# Minibinder variants against D,D-heptose 1,7-bisphosphate phosphatase

A proline sits where a surface loop of the target runs into a β-strand, in the middle of the site studied here. The target is D,D-heptose 1,7-bisphosphate phosphatase from unclassified Alphaproteobacteria, possibly one domain of it, and the binder is a 70-residue minibinder. All structures and binding effects here come from computation, not measurement.

Target sequence: MKLVLLDRDGVINVDRPDSVKSRDEFTLLPDVIPAIKLLNEASIPIAIVTNQAVVGRGELTRDGLEDIHDYFKDILKKKGAFIDKIYACTSTDSKNFHRKPNPGLLLDALDHFQVKPHEAILIGDALRDLEAASAIKCPRILVRTGKGNKTLEKGLPPAVLPITICNNLYEAVSHLLDEETC

Starting binder: QKLADVWVLDLNSPAFKELRRKYPDAFKAVVDGASLLGLAVKSIDGDYANVYLADGKVVKVPAKALRRLR

Predicted starting complex, target first:
């Protein structure tokens, strides 16, 4: 595995129905820092691929989004962890190629890291994450944090199946790095 | 797109290990371990379920190895 692609909301931070609009509203899930450290120790790059339509709606500025992401990077740094890049789509337009379920953010990350889709894995909590990965034949894991249980409860289109289902990001990363199963 | 109910197969089960042995390309991206595999089920015929692989192929899995997630 040469690249891990992560959704932000519901995978990294507590999902909010009204979106995260400030650093005070950005709360890491408890398993996230240990999971990122495992990937850092394995020398696997991490790219975040996130829809942030809250910006396109005018409810958060681009500078406000950057402040939230600077806060996140600072938390990680203080714990000896890091991520490599963040890719965000701020559009509300479902036709925007970078807005998931369209694959544009994933393709940008793959191009930057010079990784083929089958050499990466996407970890997300929502159907749009699975669809974006499926569109480019990128492997994917559904986590049950955030919207994950509701995503499963609603059912999935056969085009995104089969998938691995994990309880959280740490479980997903732990299984991904299990050399005995590769 | 039409949504299907998600059925799950334990990745440590003998049924998954046999399925992966027979169809390694269909499961090359699946992470092994204690996690679950979500599948689309076409039908269940007594002791066996017909399940979809990637690319629409249909294969048999022992029905007792599956459970409905909800």
């Amino acid at each position: 595995m040469k690249l891990v692609l992560l959704d932000r909301d519901g995978v990294i931070n507590v999902d909010r129905p009204d979106s995260v609009k400030s650093r005070d509203e950005f709360t890491l899930l408890p398993d996230v820092i240990p999971a990122i450290k495992l990937l850092n120790e394995a020398s696997i790059p991490i790219a975040i691929v996130t829809n942030q339509a809250v910006v396109g709606r005018g409810e958060l500025t681009r500078d406000g989004l950057e402040d939230i992401h600077d806060y996140f990077k600072d938390i990680l740094k203080k714990k000896g962890a890091f991520i490599d890049k963040i890719y965000a789509c701020t559009s509300t337009d479902s036709k925007n190629f970078h807005r998931k379920p369209n694959p544009g953010l994933l393709l940008d990350a793959l191009d930057h890291f010079q990784v083929k889709p089958h050499e990466a894995i996407l970890i997300g909590d929502a159907l749009r994450d699975l669809e974006a990965a499926s569109a480019i034949k990128c492997p994917r894991i559904l986590v049950r944090t955030g919207k994950g249980n509701k995503t499963l409860e609603k059912g999935l289109p056969p085009a995104v199946l089969p998938i691995t289902i994990c309880n959280n990001l740490y479980e997903a990363v732990s299984h991904l790095l299990d050399e005995e199963t590769c | 797109q039409k949504l299907a109910d998600v059925w799950v197969l334990d990745l440590n089960s003998p049924a998954f290990k046999e399925l992966r042995r027979k169809y390694p390309d269909a499961f090359k991206a699946v992470v092994d371990g204690a996690s679950l595999l979500g599948l689309a089920v076409k039908s269940i015929d007594g002791d066996y379920a017909n399940v979809y692989l990637a690319d629409g192929k249909v294969v048999k899995v022992p029905a007792k190895a599956l459970r409905r997630l909800r």

That proline is the target's Pro162. In the starting model, binder Leu36 and Gly38 form backbone hydrogen bonds with Ile165 and Ile163 of the target strand. Binder Leu3, Ala4 and Val6 lie along the target's Gly155–Pro157 loop, and binder Val31 and Ser35 meet target His175. Every mutation is in the binder, and each variant is compared with the parent sequence, the best design at that point.

## 1. D32P

Our model suggests that D32P enhances recognition of the target. Binder Asp32 rests against target Thr181, whereas Pro32 lies against Glu179. Binder Ser35 gains a hydrogen bond to target Glu171, and binder Leu37 loses contact with Ile163. Proline may help by stiffening the loop and removing a negative charge near an acidic stretch of the target. D32P enters the parent sequence.

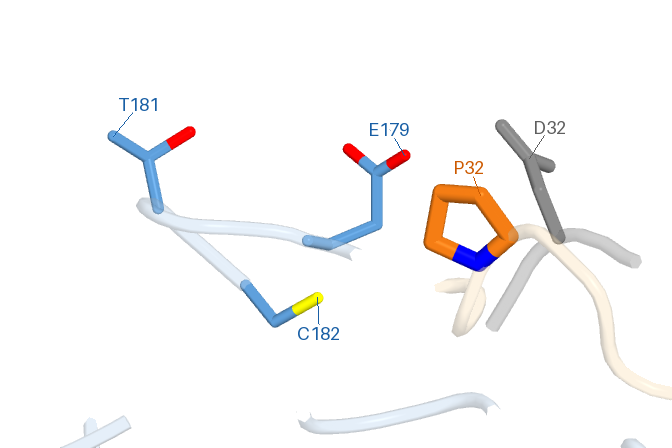
D32P near target Glu179, Thr181 and Cys182, with the old side chain gray, the new one orange and target residues blue. In every panel, a dashed line is a polar contact in that particular model; the text goes by what most predictions agree on, which may be fewer bonds.

## 2. A4V

The predicted binding outcome for A4V, set against the parent sequence, is a gain. Like alanine, binder Val4 makes a backbone hydrogen bond with target Leu156 and sits against Pro158. The partners are unchanged, so the inference is that a larger, branched hydrophobic side chain covers the proline ring better or steadies the extended backbone. A4V is carried forward.

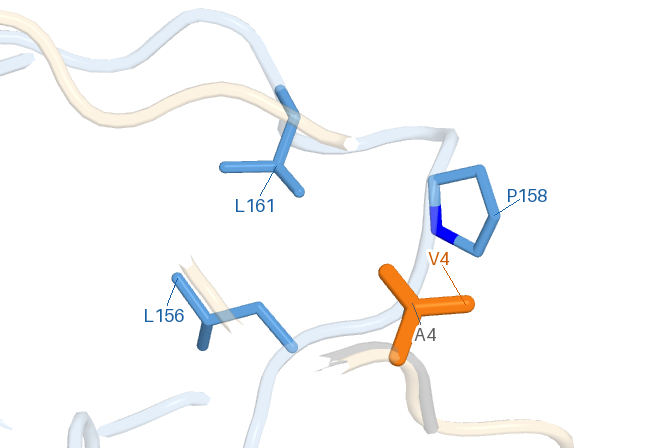
A4V beside target Leu156, Pro158 and Leu161.

## 3. K28E/L69V

Model output for K28E/L69V: improved binding to the target. Binder Lys28 has no stable partner, and Glu28 only grazes target Glu179, a like charge. Binder Val69 keeps the leucine's hydrophobic contact with target Leu152 and adds Glu153. Neither mutation is tested alone, so the credit stays with the pair, and both join the parent sequence.

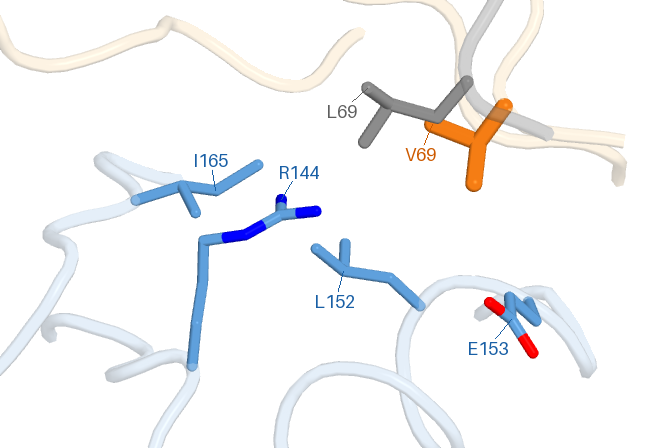
L69V with target Arg144, Leu152, Glu153 and Ile165.

## 4. S35M

Introduce S35M and what the model gives is a decline in binding. Binder Ser35 lightly brushes target Thr164, Ile165, Cys166, Glu171 and His175, while Met35 settles against His175. Binder Pro32 gains contact with Glu179, but binder Val31, Leu39 and Val69 lose His175, Pro162 and Glu153, respectively. The long side chain probably crowds a spot suited to a small polar one. Ser35 stays.

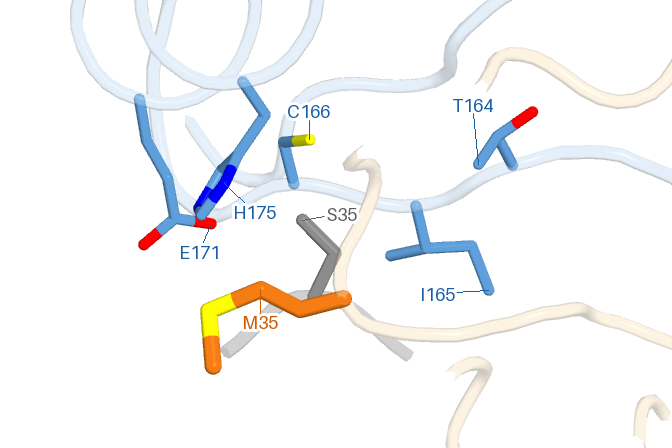
S35M among target Thr164, Ile165, Cys166, Glu171 and His175.

## 5. L3V/P32Q

The L3V/P32Q variant is one to drop, as it is predicted to bind the target worse. Binder Val3 meets the same target residues as leucine: Gly155, Leu156 and Pro157. Binder Gln32 keeps the proline's faint contact with target His175 but not the one with Glu179. A shorter side chain at 3 or a looser loop at 32 could be responsible, and this variant cannot separate them.

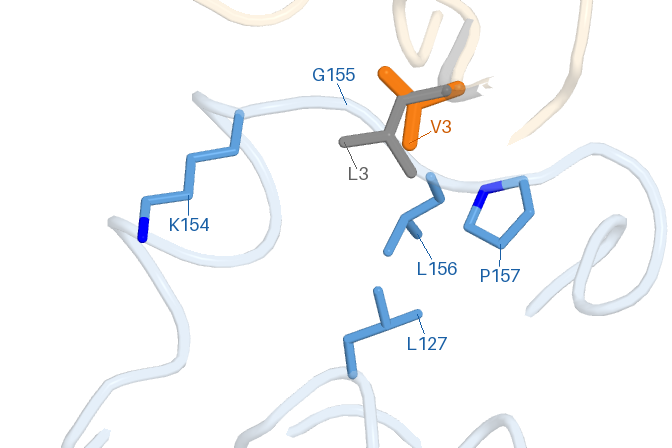
L3V with target Leu127, Lys154, Gly155, Leu156 and Pro157.

## 6. P32N

Our model suggests that P32N hinders recognition of the target. Binder Pro32 only skims target His175 and Glu179, whereas Asn32 lies against Glu179 and forms a hydrogen bond with it involving the backbone. The added contact does not explain a loss. Since neutral asparagine also falls short, proline's value may lie in loop shape more than in charge removal. Pro32 stays.

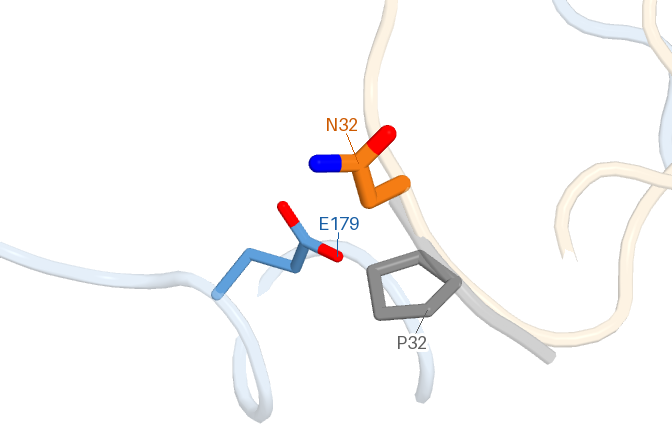
P32N beside target Glu179.

## 7. K2A

The computed binding outcome for K2A, relative to the parent sequence, is a loss. Lysine and alanine at binder position 2 both make only marginal contact with target Leu156, Pro157 and Pro158. Elsewhere, binder Ala54 takes up contact with Pro162 as binder Leu39 loses it, and binder Val69 leaves Glu153. Local contacts give no explanation, though length or positive charge may matter indirectly. Lys2 is retained.

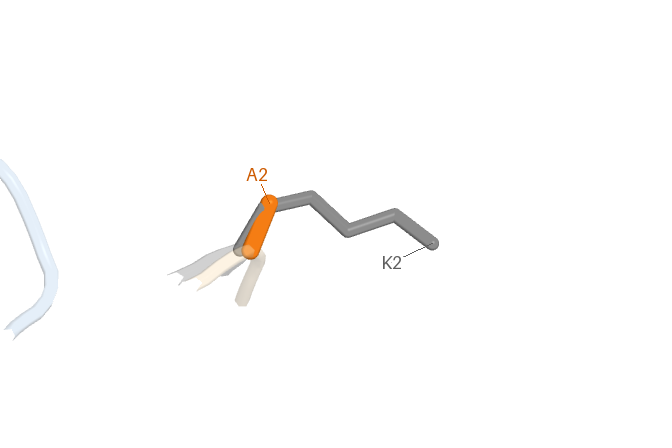
K2A, with no target residue close enough to be drawn.

## 8. L36I

Model output for L36I: impaired binding to the target. Binder Ile36 preserves the backbone hydrogen bond with target Ile165 and also nestles against that residue. Binder Ala29, Pro32 and Leu37 gain contacts with target Pro139, Glu179 and Ile163. These additions do not account for the decline; perhaps branching next to the backbone fits less well here than leucine's shape. Leu36 stays.

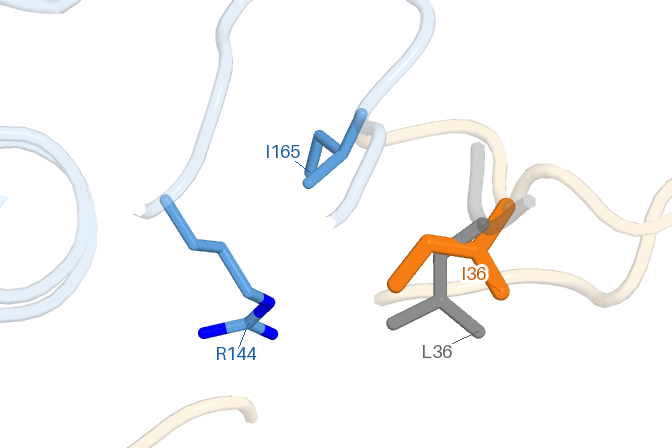
L36I near target Arg144 and Ile165.

## 9. V6I

Introduce V6I and the prediction is essentially no shift in binding. Binder Ile6 keeps the valine's contacts with target Leu152, Gly155 and Leu156 and extends to Leu161. Binder Ala29 also reaches Pro139, and binder Gly33 gains a backbone hydrogen bond to His175. This hydrophobic patch appears to have room for an extra carbon without rewarding it. The parent sequence keeps Val6.

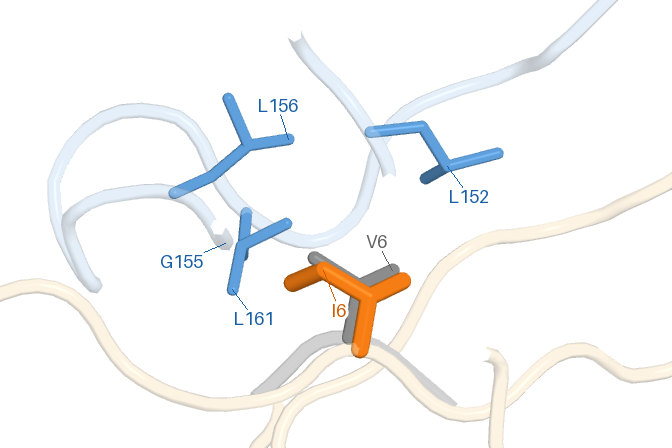
V6I with target Leu152, Gly155, Leu156 and Leu161.

## 10. Y52F

The Y52F variant brings no real gain and no real loss in predicted binding. Either aromatic ring at binder position 52, on a strand, just reaches target Pro162. The mutation removes only the hydroxyl group, which therefore seems to contribute little to the interface. Tyr52 remains.

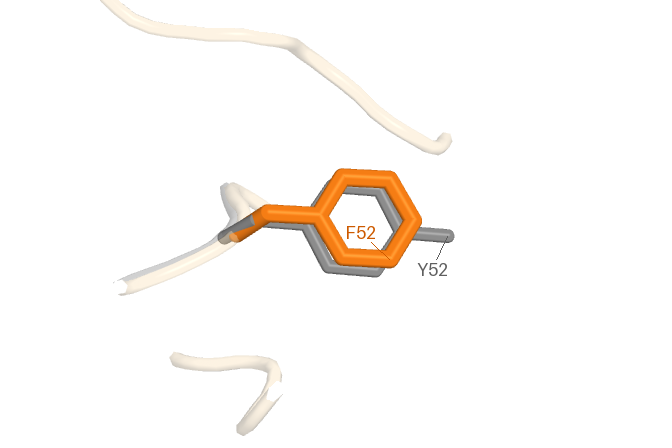
Y52F, with no target residue near enough to be shown.

## 11. R70Q

Our model suggests that R70Q has little effect on recognition of the target. Arginine and glutamine at the binder's C-terminus both graze target Glu153, and the variant adds contacts from binder Ala29 to Pro139 and binder Pro32 to Glu179. Arginine could in principle pair with the glutamate, but its charge appears dispensable in this parent. Arg70 is left in place.

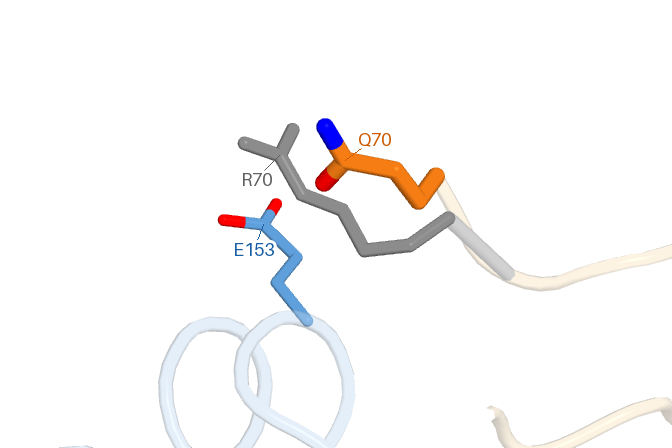
R70Q beside target Glu153.

## 12. A34H

The modelled binding outcome for A34H, with the parent sequence as reference, is a wash. Binder Ala34 sits at the fringe of target His175, and His34 adds an equally faint contact with Glu171. The imidazole finds no firm partner, suggesting a peripheral position that tolerates bulk. Ala34 stays.

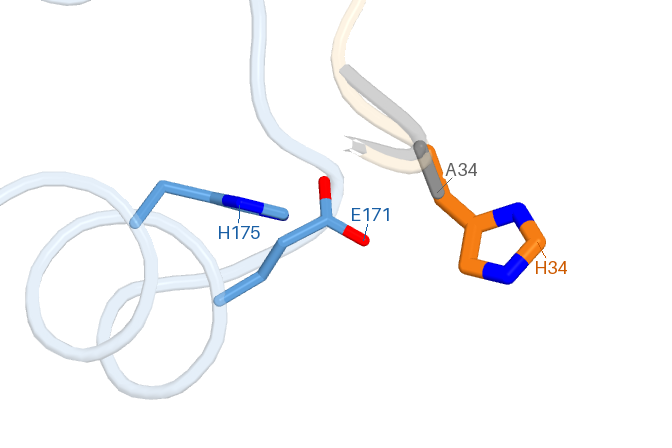
A34H near target Glu171 and His175.

## 13. K2R

Model output for K2R: practically unaltered binding to the target. Binder Arg2 skims target Leu156, Pro157 and Pro158 just as lysine does. Together with the predicted loss for alanine, this suggests that position 2 favors a long, positively charged side chain, although no direct contact shows why. The parent sequence keeps Lys2.

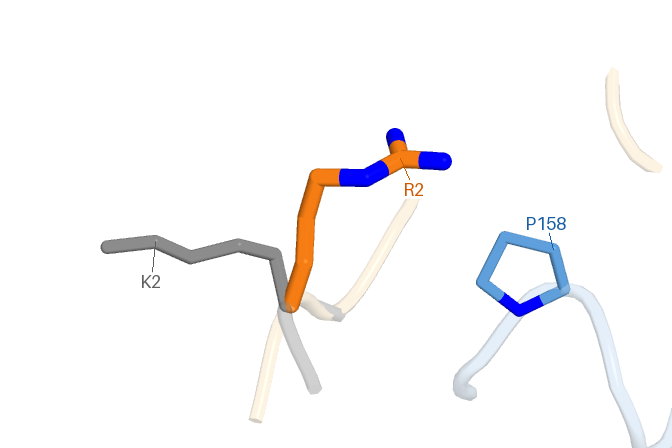
K2R near target Pro158.

## 14. V31Y/V69P

Introduce V31Y/V69P and the model returns an improvement in binding. Binder Val31 lies against target His175 and Leu176, while Tyr31 only brushes His175, Thr181 and Cys182. Binder Pro69 keeps target Leu152 and gives up Glu153. Binder Arg70 gains a backbone hydrogen bond to Arg144, and binder Val6 and Phe27 gain contacts with Leu161 and Pro162.

Proline may hold the binder's tail in a useful shape, but this variant does not isolate either mutation. Both pass into the parent sequence.

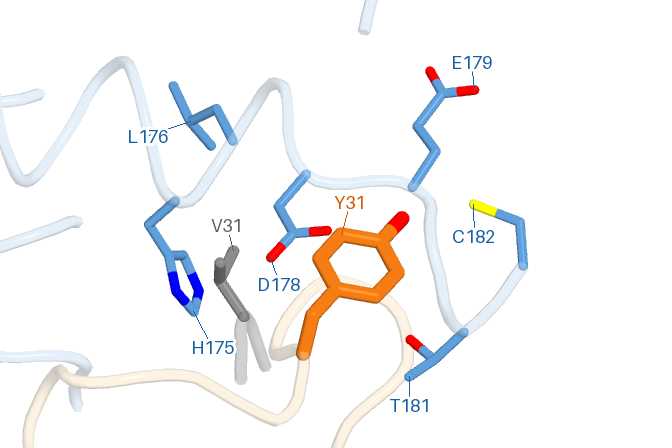
V31Y with target His175, Leu176, Asp178, Glu179, Thr181 and Cys182.

## 15. V4S

The V4S variant is one to drop, with far worse predicted binding. Binder Ser4 retains the backbone hydrogen bond with target Leu156 but loses the valine's contact with Pro158, and binder Val6 parts from Leu161. A small polar side chain is a poor match for this nonpolar loop. With valine also ahead of alanine, hydrophobic bulk is the likely requirement. Val4 stays.

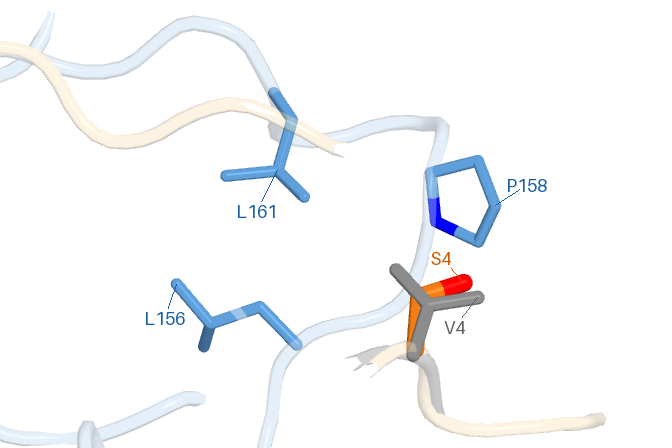
V4S beside target Leu156, Pro158 and Leu161.

## 16. L36M/Y52K

Our model suggests that L36M/Y52K severely hinders recognition of the target. Binder Met36 keeps the backbone hydrogen bond with target Ile165, while Lys52 loses the tyrosine's light contact with Pro162. Binder Tyr31, Pro32 and Leu37 gain Leu176, Glu179 and Ile163, but binder Val6 and Leu39 lose Leu161 and Pro162. Either the flexible methionine or the swap of a ring for a charge could unsettle the binder's strands. Neither mutation is kept.

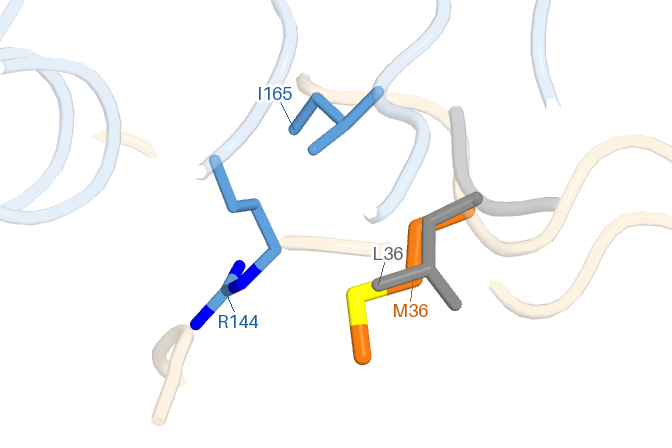
L36M near target Arg144 and Ile165.

## 17. Y31I

The predicted binding outcome for Y31I, compared with the parent sequence, is a large loss. Binder Ile31 replaces the tyrosine's glancing contacts with firm ones to target Ile141, His175 and Leu176, and binder Ser35 gains a hydrogen bond to His175. The contacts do not explain the result. Tyrosine may support the loop's shape in a way that a branched aliphatic side chain cannot. Tyr31 stays.

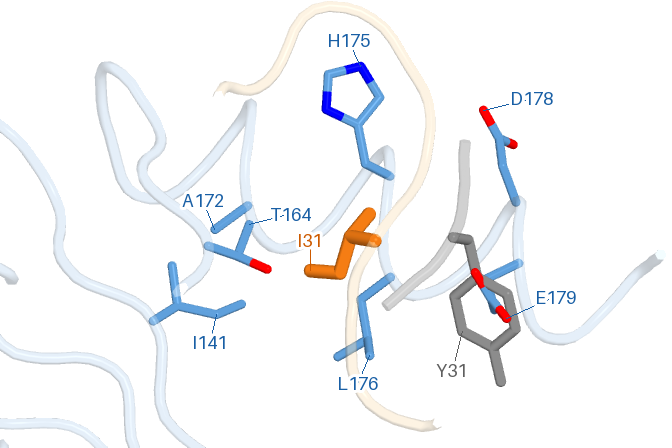
Y31I with target Ile141, His175, Leu176 and neighboring residues.

## The final design

The best design overall is variant 14, which differs from the start by A4V/K28E/V31Y/D32P/L69P. Its predicted binding is far better than the starting binder's, and its interface is modelled with confidence.

Final binder: QKLVDVWVLDLNSPAFKELRRKYPDAFEAVYPGASLLGLAVKSIDGDYANVYLADGKVVKVPAKALRRPR

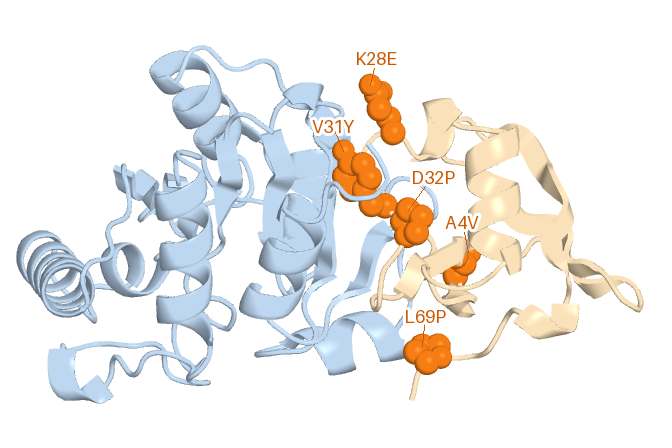
The whole final complex, with the target pale blue, the binder pale orange and side chains that differ from the start as orange spheres.

## What this target wants from a binder

The predictions favor a binder that pairs with the target strand, through the backbones of binder Leu36 and Gly38 to Ile165 and Ile163, and surrounds target Pro162 with the hydrophobic Phe27, Leu37 and Leu39. Leucine is preferred over isoleucine at 36.

Along the target's Leu152–Leu161 stretch, they favor nonpolar side chains: leucine at binder position 3, valine at 4, and valine or isoleucine at 6. Position 4 is the clearest case, supplying both a backbone hydrogen bond to Leu156 and cover for Pro158. At the tail, binder Pro69 rests on target Leu152 and Arg70 makes a backbone hydrogen bond to Arg144, though Pro69 is tested only alongside Tyr31.

Near target His175 and Thr181, the favored binder loop has tyrosine at 31, proline at 32 and a small serine at 35. Position 2 accepts lysine or arginine, while the changes His34, Phe52 and Gln70 are about neutral.

The predictions argue most strongly against binder Ser4, Ile31 and the Met36/Lys52 pair, and also against Ala2, Asp32, Asn32, Met35 and the Val3/Gln32 pair. Extra contacts alone are a poor guide, since several variants gain them and are still predicted to bind worse.